Recognition of a DUF3969 family protein by an antibody Fv

An isoleucine stands out from a helix of the target, a DUF3969 family protein from Enterobacterales, offering a nonpolar foothold on a surface rich in acidic side chains.

Target sequence: MKNDMSVIVSMLCKKTPKVMNLIQESLDIFIALRCSSVEEIMNDKTLLDDLNRYVNETLYDEMDLEYGSVIIKIVSNK

Starting Fv: VH: QVQLQESGPGLVKPSQTLSLTCSFSGFSVSARRLSAGWIRQPSGKGLEWLAHIKRGDEKYYNPSLKSRLTISKDTSKNQVSLKITSVTAADTAVYFCAHLRSVTNIFDYWGQGTLVTVSS VL: DIQMTQSTSSLSASVGDRVTITCRASQSIGKYLNWYQQKPGKAVKLLIYYAILLRSGVPSRFSGSGSGTDYTLTISSLQQEDFATYFCQQFYSSAFTFGQGTKLEIK

In silico complex, binder last:
Amino acid sequence: MKNDMSVIVSMLCKKTPKVMNLIQESLDIFIALRCSSVEEIMNDKTLLDDLNRYVNETLYDEMDLEYGSVIIKIVSNK
Amino acid sequence: QVQLQESGPGLVKPSQTLSLTCSFSGFSVSARRLSAGWIRQPSGKGLEWLAHIKRGDEKYYNPSLKSRLTISKDTSKNQVSLKITSVTAADTAVYFCAHLRSVTNIFDYWGQGTLVTVSS
Amino acid sequence: DIQMTQSTSSLSASVGDRVTITCRASQSIGKYLNWYQQKPGKAVKLLIYYAILLRSGVPSRFSGSGSGTDYTLTISSLQQEDFATYFCQQFYSSAFTFGQGTKLEIK
């Protein structure tokens, strides 16, 4: 069941280790606070929208990247 | 590579104003995005948060000390400063500055601290 | 203010031991809690953020758990370099507070 899902990151910005680390960190925090798993986000559009807002706010604050520079999608790997 | 360095007077007389400066290096973000806080530790005691400043120049103070504290940021020098007015012996402590992640509220990098002693 | 209590001020342990350090908040703080490590003469290090998340570069023997008012830092197999003082810190409110610390000493 682990690795049955992929997090797809669509980026309009340069893919750097720092940006990727911030995205992963933001995802981890969001899961810790708002849900119990990545699967729950896949099944709830409101949670996915909230995750995307959170990630983009973090990237704006830490990297000066415009809102919408990153889009997170979660898909099944079946 | 990320470094924070506290600078302070070492010794301050009672009733004077204590001024501390934190210098930042190794950060790749602009100085205006710099967020930081000040934490102190009296000898043999725990950590006490004093104040922090966020990237929009938004300032937060420990309520029990608020009237005596001023935090500020000098973006031209990559520095964050703290002033504590009317000091007493209770203000004797090691003073730390720490980088604050503005959205997540995490102190991810700390300086080594500087000792300030309040004595006549 | 939200008070943070670390009931054990000093804890003796040996290399290889499993060590548990506890922290209690005076109200529910919703995992808005960090753990820090302090050694004399060194910068304080963030270990665990948001109660359960391990900071990159921190050894996997460290873990965090808890929710509501009760939080735990665990070291699964104590190493020589782990002897230090450990602090919890809440950031649920804008007035951050720390526990008083737990000093981990050689038995």

All structures and outcomes here are computed, and no experiment backs them. Numbering is sequential along each chain. Binder residues carry the prefix VH or VL, and unprefixed residues belong to the target.

At the start, that isoleucine, I29, lies against VH T104, VL Y49, VL Y50 and VL L53, while VH arginines pair with E25, D61, E62 and D64. Each step makes one or two swaps in the template, the best design so far.

Step 1. VH R101T and VH V103I alter CDR-H3, where the arginine forms salt bridges with E25 and E62 and the valine rests on D61. Here the swaps sharply lower predicted binding, and the template stands. No reliable bound structure emerges. Lost charge pairing is a likely cause, though the two effects cannot be separated.

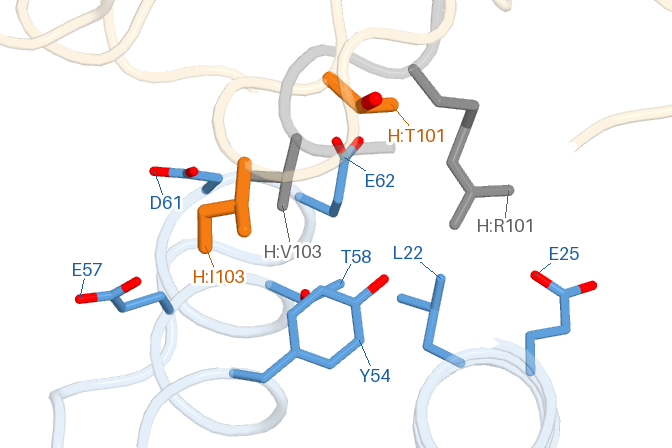
VH V103I and VH R101T near E25, D61 and E62, with old side chains gray, new ones orange and target residues blue. The close-ups each come from a single predicted structure, whose polar contacts are dashed; the description keeps to bonds found in a majority of the models.

Step 2. VH A31P changes a CDR-H1 residue with no persistent target contact, and VL L53N replaces a CDR-L2 leucine touching D28, I29 and A32. The change seems to hurt badly in the prediction and is dropped. The Fv cannot be placed with confidence. Proline may distort its loop, or the loss of nonpolar contact may go uncompensated.

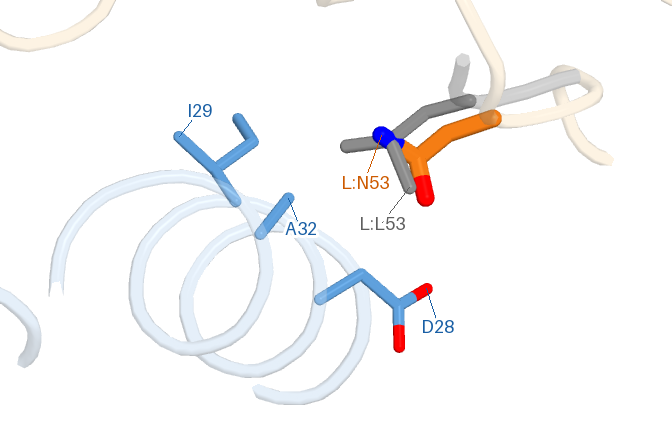
VL L53N beside D28, I29 and A32.

Step 3. VH T104H, in CDR-H3, accompanies VL L53N. Both old residues touch I29, and the leucine also meets D28 and A32. Introduce the pair and predicted binding improves, making this the template. The histidine hydrogen-bonds to S26 and T58 and lies against I29 and Y54, while the asparagine keeps only D28. Elsewhere, VH R33 gains a hydrogen bond to Y60, and the salt bridges from VH R32 to D64 and VH R101 to E62 disappear. A polar ring linking the target's helices plausibly explains the gain, though neither swap is tested alone.

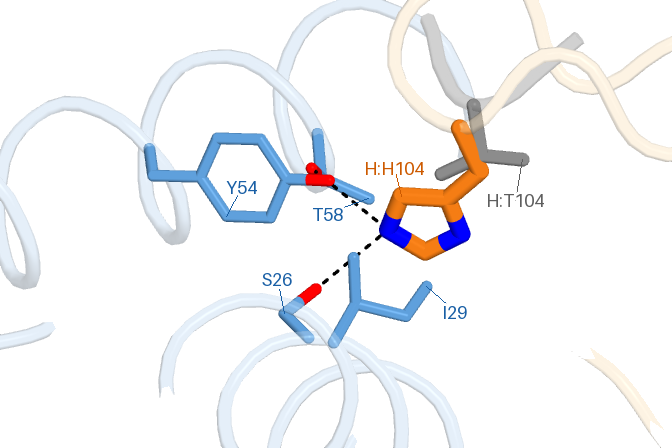
VH T104H among S26, I29, Y54 and T58.

Step 4. VL Y50F and VL N53Y modify CDR-L2, where the tyrosine covers I29 and L33 and the asparagine meets D28. It seems that the pair is strongly unfavorable to modelled binding, and neither is kept. Phenylalanine retains the old contacts and adds A32, and the new tyrosine still meets D28. The contacts do not explain the decline.

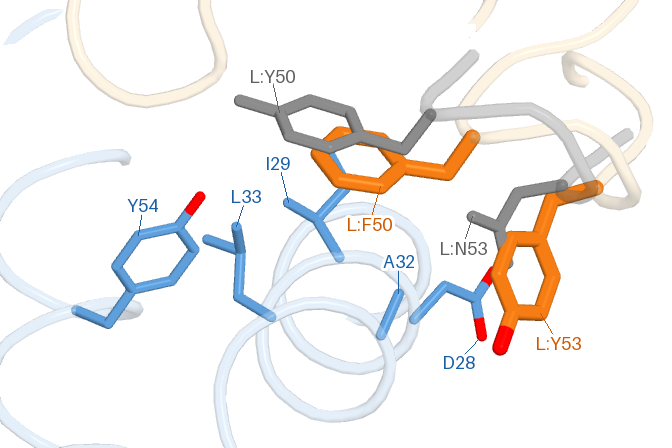
VL Y50F and VL N53Y near D28, I29, A32 and L33.

Step 5. VH S28Q lengthens a CDR-H1 side chain resting on M63. With it in place, the Fv is expected to bind about as well as before, and the template keeps serine. Glutamine also meets M63, apparently gaining nothing from its reach.

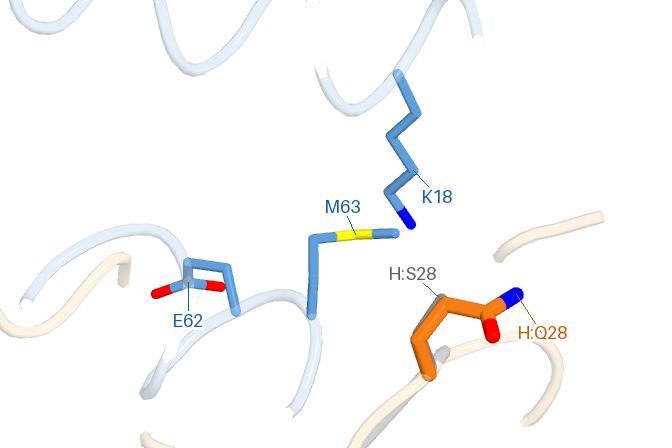
VH S28Q near K18, E62 and M63.

Step 6. VH R33Y replaces a CDR-H1 arginine that lies against Y60, hydrogen-bonds to it and pairs with D64. Against the template, the swap is predicted to give a poorer binder and is set aside. Tyrosine merely touches D64, while VH R55 gains contact with Y60 but loses a salt bridge to E57. This acidic patch probably prefers a cation to a neutral ring.

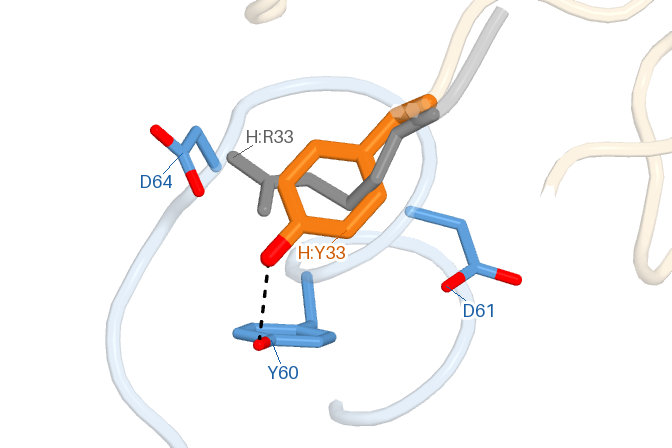
VH R33Y beside Y60, D61 and D64.

Step 7. VH V29T replaces a CDR-H1 valine touching E62, M63 and D64, and VH V103L replaces one now touching Y54, E57 and T58. Here the swaps raise predicted binding, and both enter the template. Threonine hydrogen-bonds to the backbone of D61 and E62. Leucine keeps E57 and T58, its backbone hydrogen-bonds to Y54, and VH R33 gains a salt bridge to D61. Threonine offers a hydroxyl in a valine-like shape, and leucine may seat CDR-H3 better, so either could contribute.

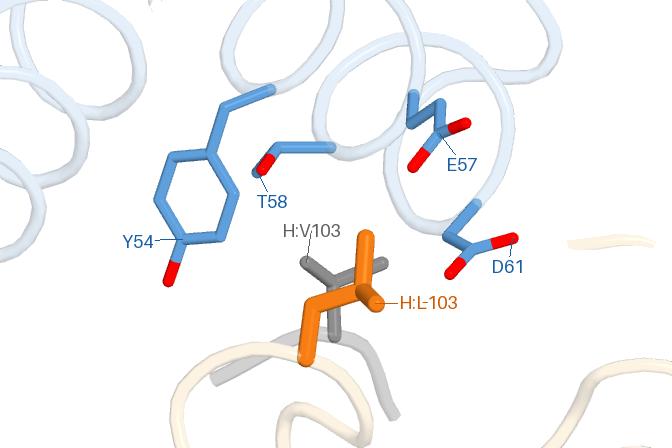
VH V103L beside Y54, E57, T58 and D61.

Step 8. VH H104V replaces the histidine bonded to S26 and T58, and VL Y50V replaces the ring now covering I29, A32 and L33. The change seems to hurt computed binding and is not retained. VH V104 reaches only I29, and VL V50 only A32 and L33. New hydrogen bonds from VH S102 to D61 and E62 apparently cannot repay what the smaller side chains give up.

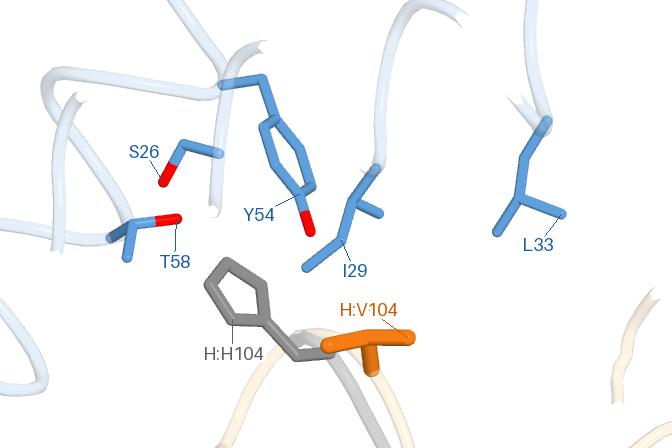
VH H104V with S26, I29, Y54 and T58.

Step 9. VH S28Q returns in the updated template, where serine still touches M63. Introduce it and there is no clear shift in predicted binding, so serine stays. Glutamine keeps M63, while neighboring VH T29 trades its hydrogen bond to the E62 backbone for simple contact. That bond may matter little.

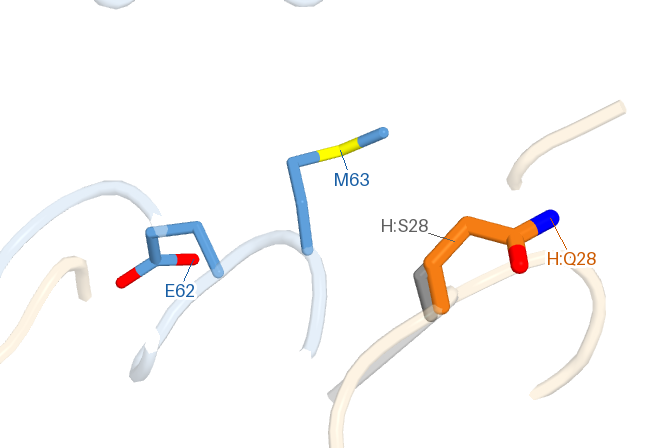
VH S28Q beside E62 and M63.

Step 10. VL F96W enlarges a CDR-L3 ring that has no lasting contact with the target. It seems that this swap is favorable to modelled binding, and it joins the template. Tryptophan makes no regular target contact either, so the contacts offer no explanation. This position commonly lies where VH meets VL, and a larger ring might support CDR-H3.

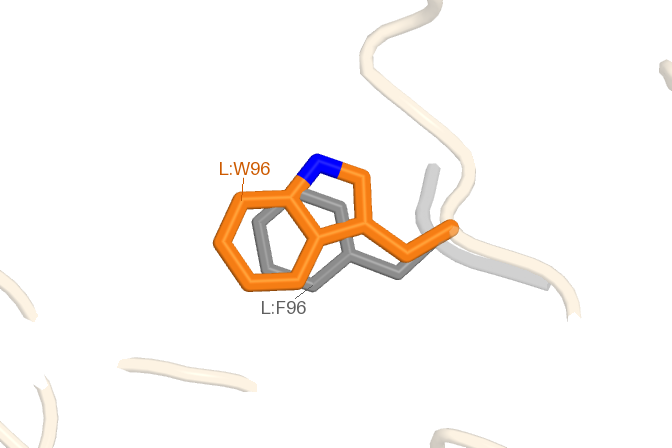
VL F96W, with no target residue close enough to be drawn.

Step 11. VH R101F replaces the arginine that pairs with E25 and lies along L22 and E62, while VH H104Q replaces the histidine bonded to S26 and T58. With both in place, the Fv is expected to bind far worse, and the template is unchanged. No dependable complex is obtained. Phenylalanine cannot form a salt bridge, and glutamine may be a poor mimic of the flat, rigid ring.

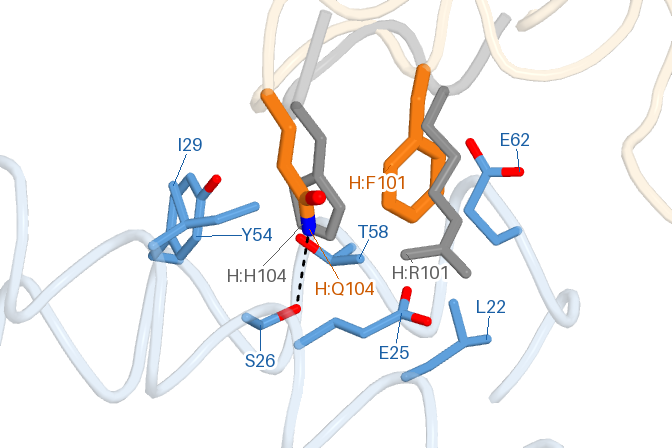
VH H104Q and VH R101F near E25, S26, T58 and E62.

Step 12. VH H104T and VL N53L restore the starting residues where histidine spans S26, I29, Y54 and T58 and asparagine touches D28. Against the template, the pair is predicted to give a much poorer binder and is discarded. Threonine touches only I29. Leucine regains I29 and VH R101 again pairs with E62, but VH T29 loses its bond to D61. Mirroring step 3, this suggests that the histidine's network outweighs the recovered contacts.

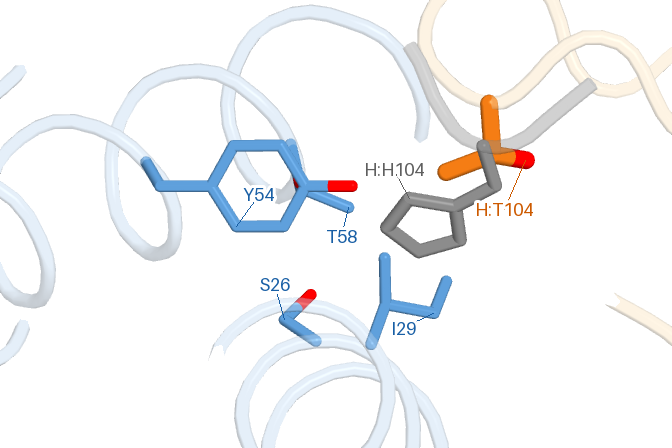
VH H104T among S26, I29, Y54 and T58.

Step 13. VL Y50F removes the hydroxyl from the ring over I29, A32 and L33, and VL S56L replaces a CDR-L2 serine hydrogen-bonded to N21 and E25. Here the swaps greatly lower predicted binding, and neither is carried forward. Phenylalanine keeps the ring's contacts, but leucine only leans on N21, and VL R55 loses its salt bridge to E25. The broken polar network is a likely cause, although VL Y50F also features in step 4 and may share the blame.

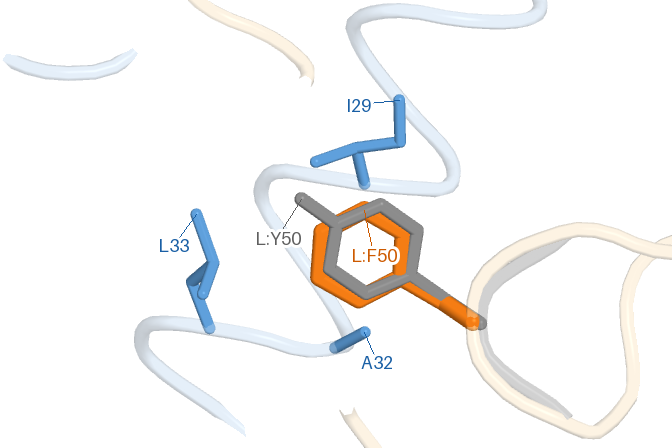
VL Y50F beside I29, A32 and L33.

Step 14. VH R101A truncates the arginine paired with E25, and VH L103Y replaces the leucine that touches E57 and T58 and bonds through its backbone to Y54. The change seems to hurt severely in the model, so the template holds. No trustworthy binding geometry is found. Lost charge, crowding by tyrosine or both could be responsible.

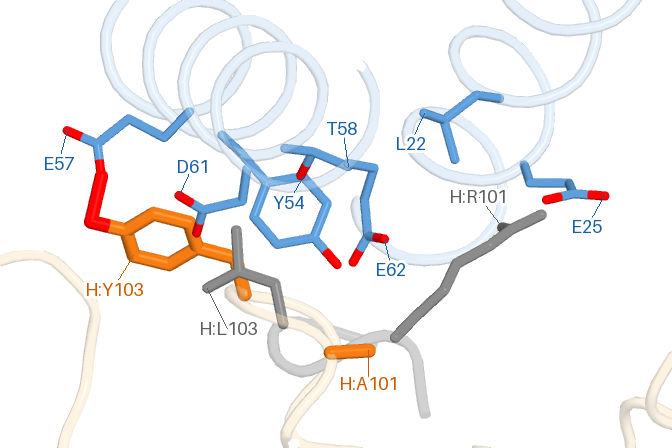
VH L103Y and VH R101A near E25, Y54, E57 and T58.

Step 15. VH L103V and VH H104S shrink adjacent CDR-H3 residues that together engage S26, I29, Y54, E57 and T58. Introduce them and predicted binding declines steeply, so both are rejected. Valine touches Y54 and E57 without the backbone hydrogen bond, and serine only grazes E25, I29 and Y54. VL R55 also loses its salt bridge to E25. The loop probably no longer fills the space between the helices.

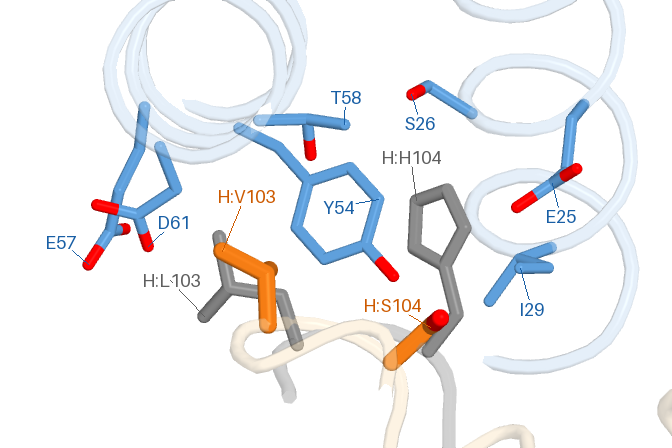
VH L103V and VH H104S near S26, I29, Y54, E57 and T58.

Step 16. VH S28V replaces the serine on M63, and VH R101H replaces the arginine that meets L22, E25 and E62. It seems that the pair is highly unfavorable to computed binding, and the template remains. The model cannot settle on a bound arrangement. Histidine, shorter and mostly neutral, is probably a poor partner for E25, though the valine's effect is unknown.

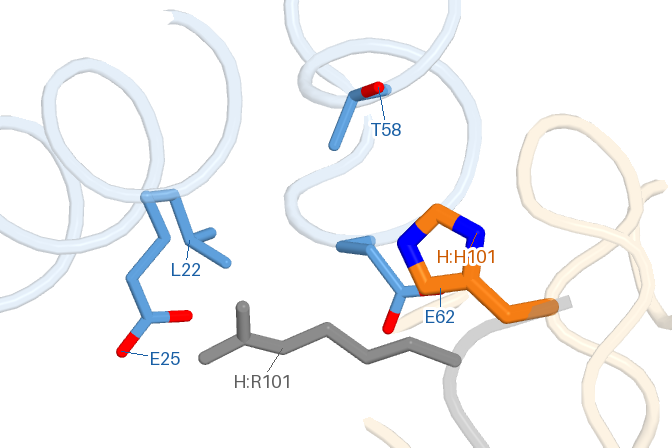
VH R101H with L22, E25, T58 and E62.

The best design is the template from step 10, predicted to bind far better than the start and with a confidently modelled interface. It carries VH T29, VH L103, VH H104, VL N53 and VL W96 in place of the starting residues.

Final Fv: VH: QVQLQESGPGLVKPSQTLSLTCSFSGFSTSARRLSAGWIRQPSGKGLEWLAHIKRGDEKYYNPSLKSRLTISKDTSKNQVSLKITSVTAADTAVYFCAHLRSLHNIFDYWGQGTLVTVSS VL: DIQMTQSTSSLSASVGDRVTITCRASQSIGKYLNWYQQKPGKAVKLLIYYAINLRSGVPSRFSGSGSGTDYTLTISSLQQEDFATYFCQQFYSSAWTFGQGTKLEIK

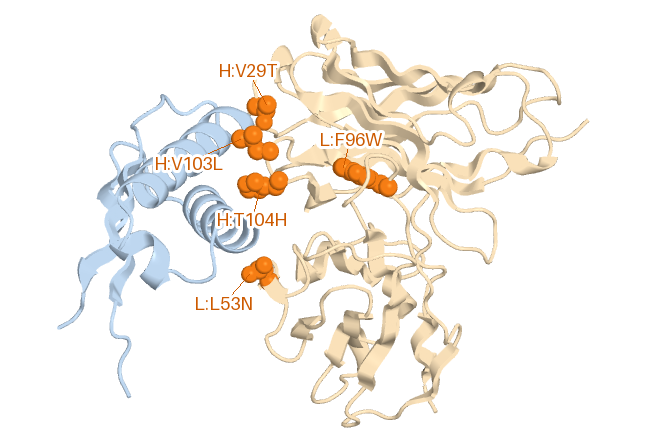
The whole final complex, with the target pale blue, the Fv pale orange and side chains that differ from the start as orange spheres.

The predictions favor a CDR-H3 that spans the target's helices: histidine at VH 104 to bond with S26 and T58 while covering I29 and Y54, leucine at VH 103 against E57 and T58, and arginine at VH 101 facing E25. Along the acidic stretch from D61 to D64, they favor arginine at VH 33 and a threonine hydroxyl at VH 29, with VH R55 also pairing with D61. In VL they favor tyrosine at 50 over I29, A32 and L33, small polar residues at 53 and 56, and tryptophan at 96. Only the preferences at VH 33 and VL 96 rest on single swaps, and the others are inferred from pairs or contacts. VH 28 accepts serine or glutamine about equally. The changes to avoid, on these predictions, are removing the arginines at VH 33 or VH 101, shrinking VH 103 and VH 104, and stripping the hydroxyls from VL 50 and VL 56.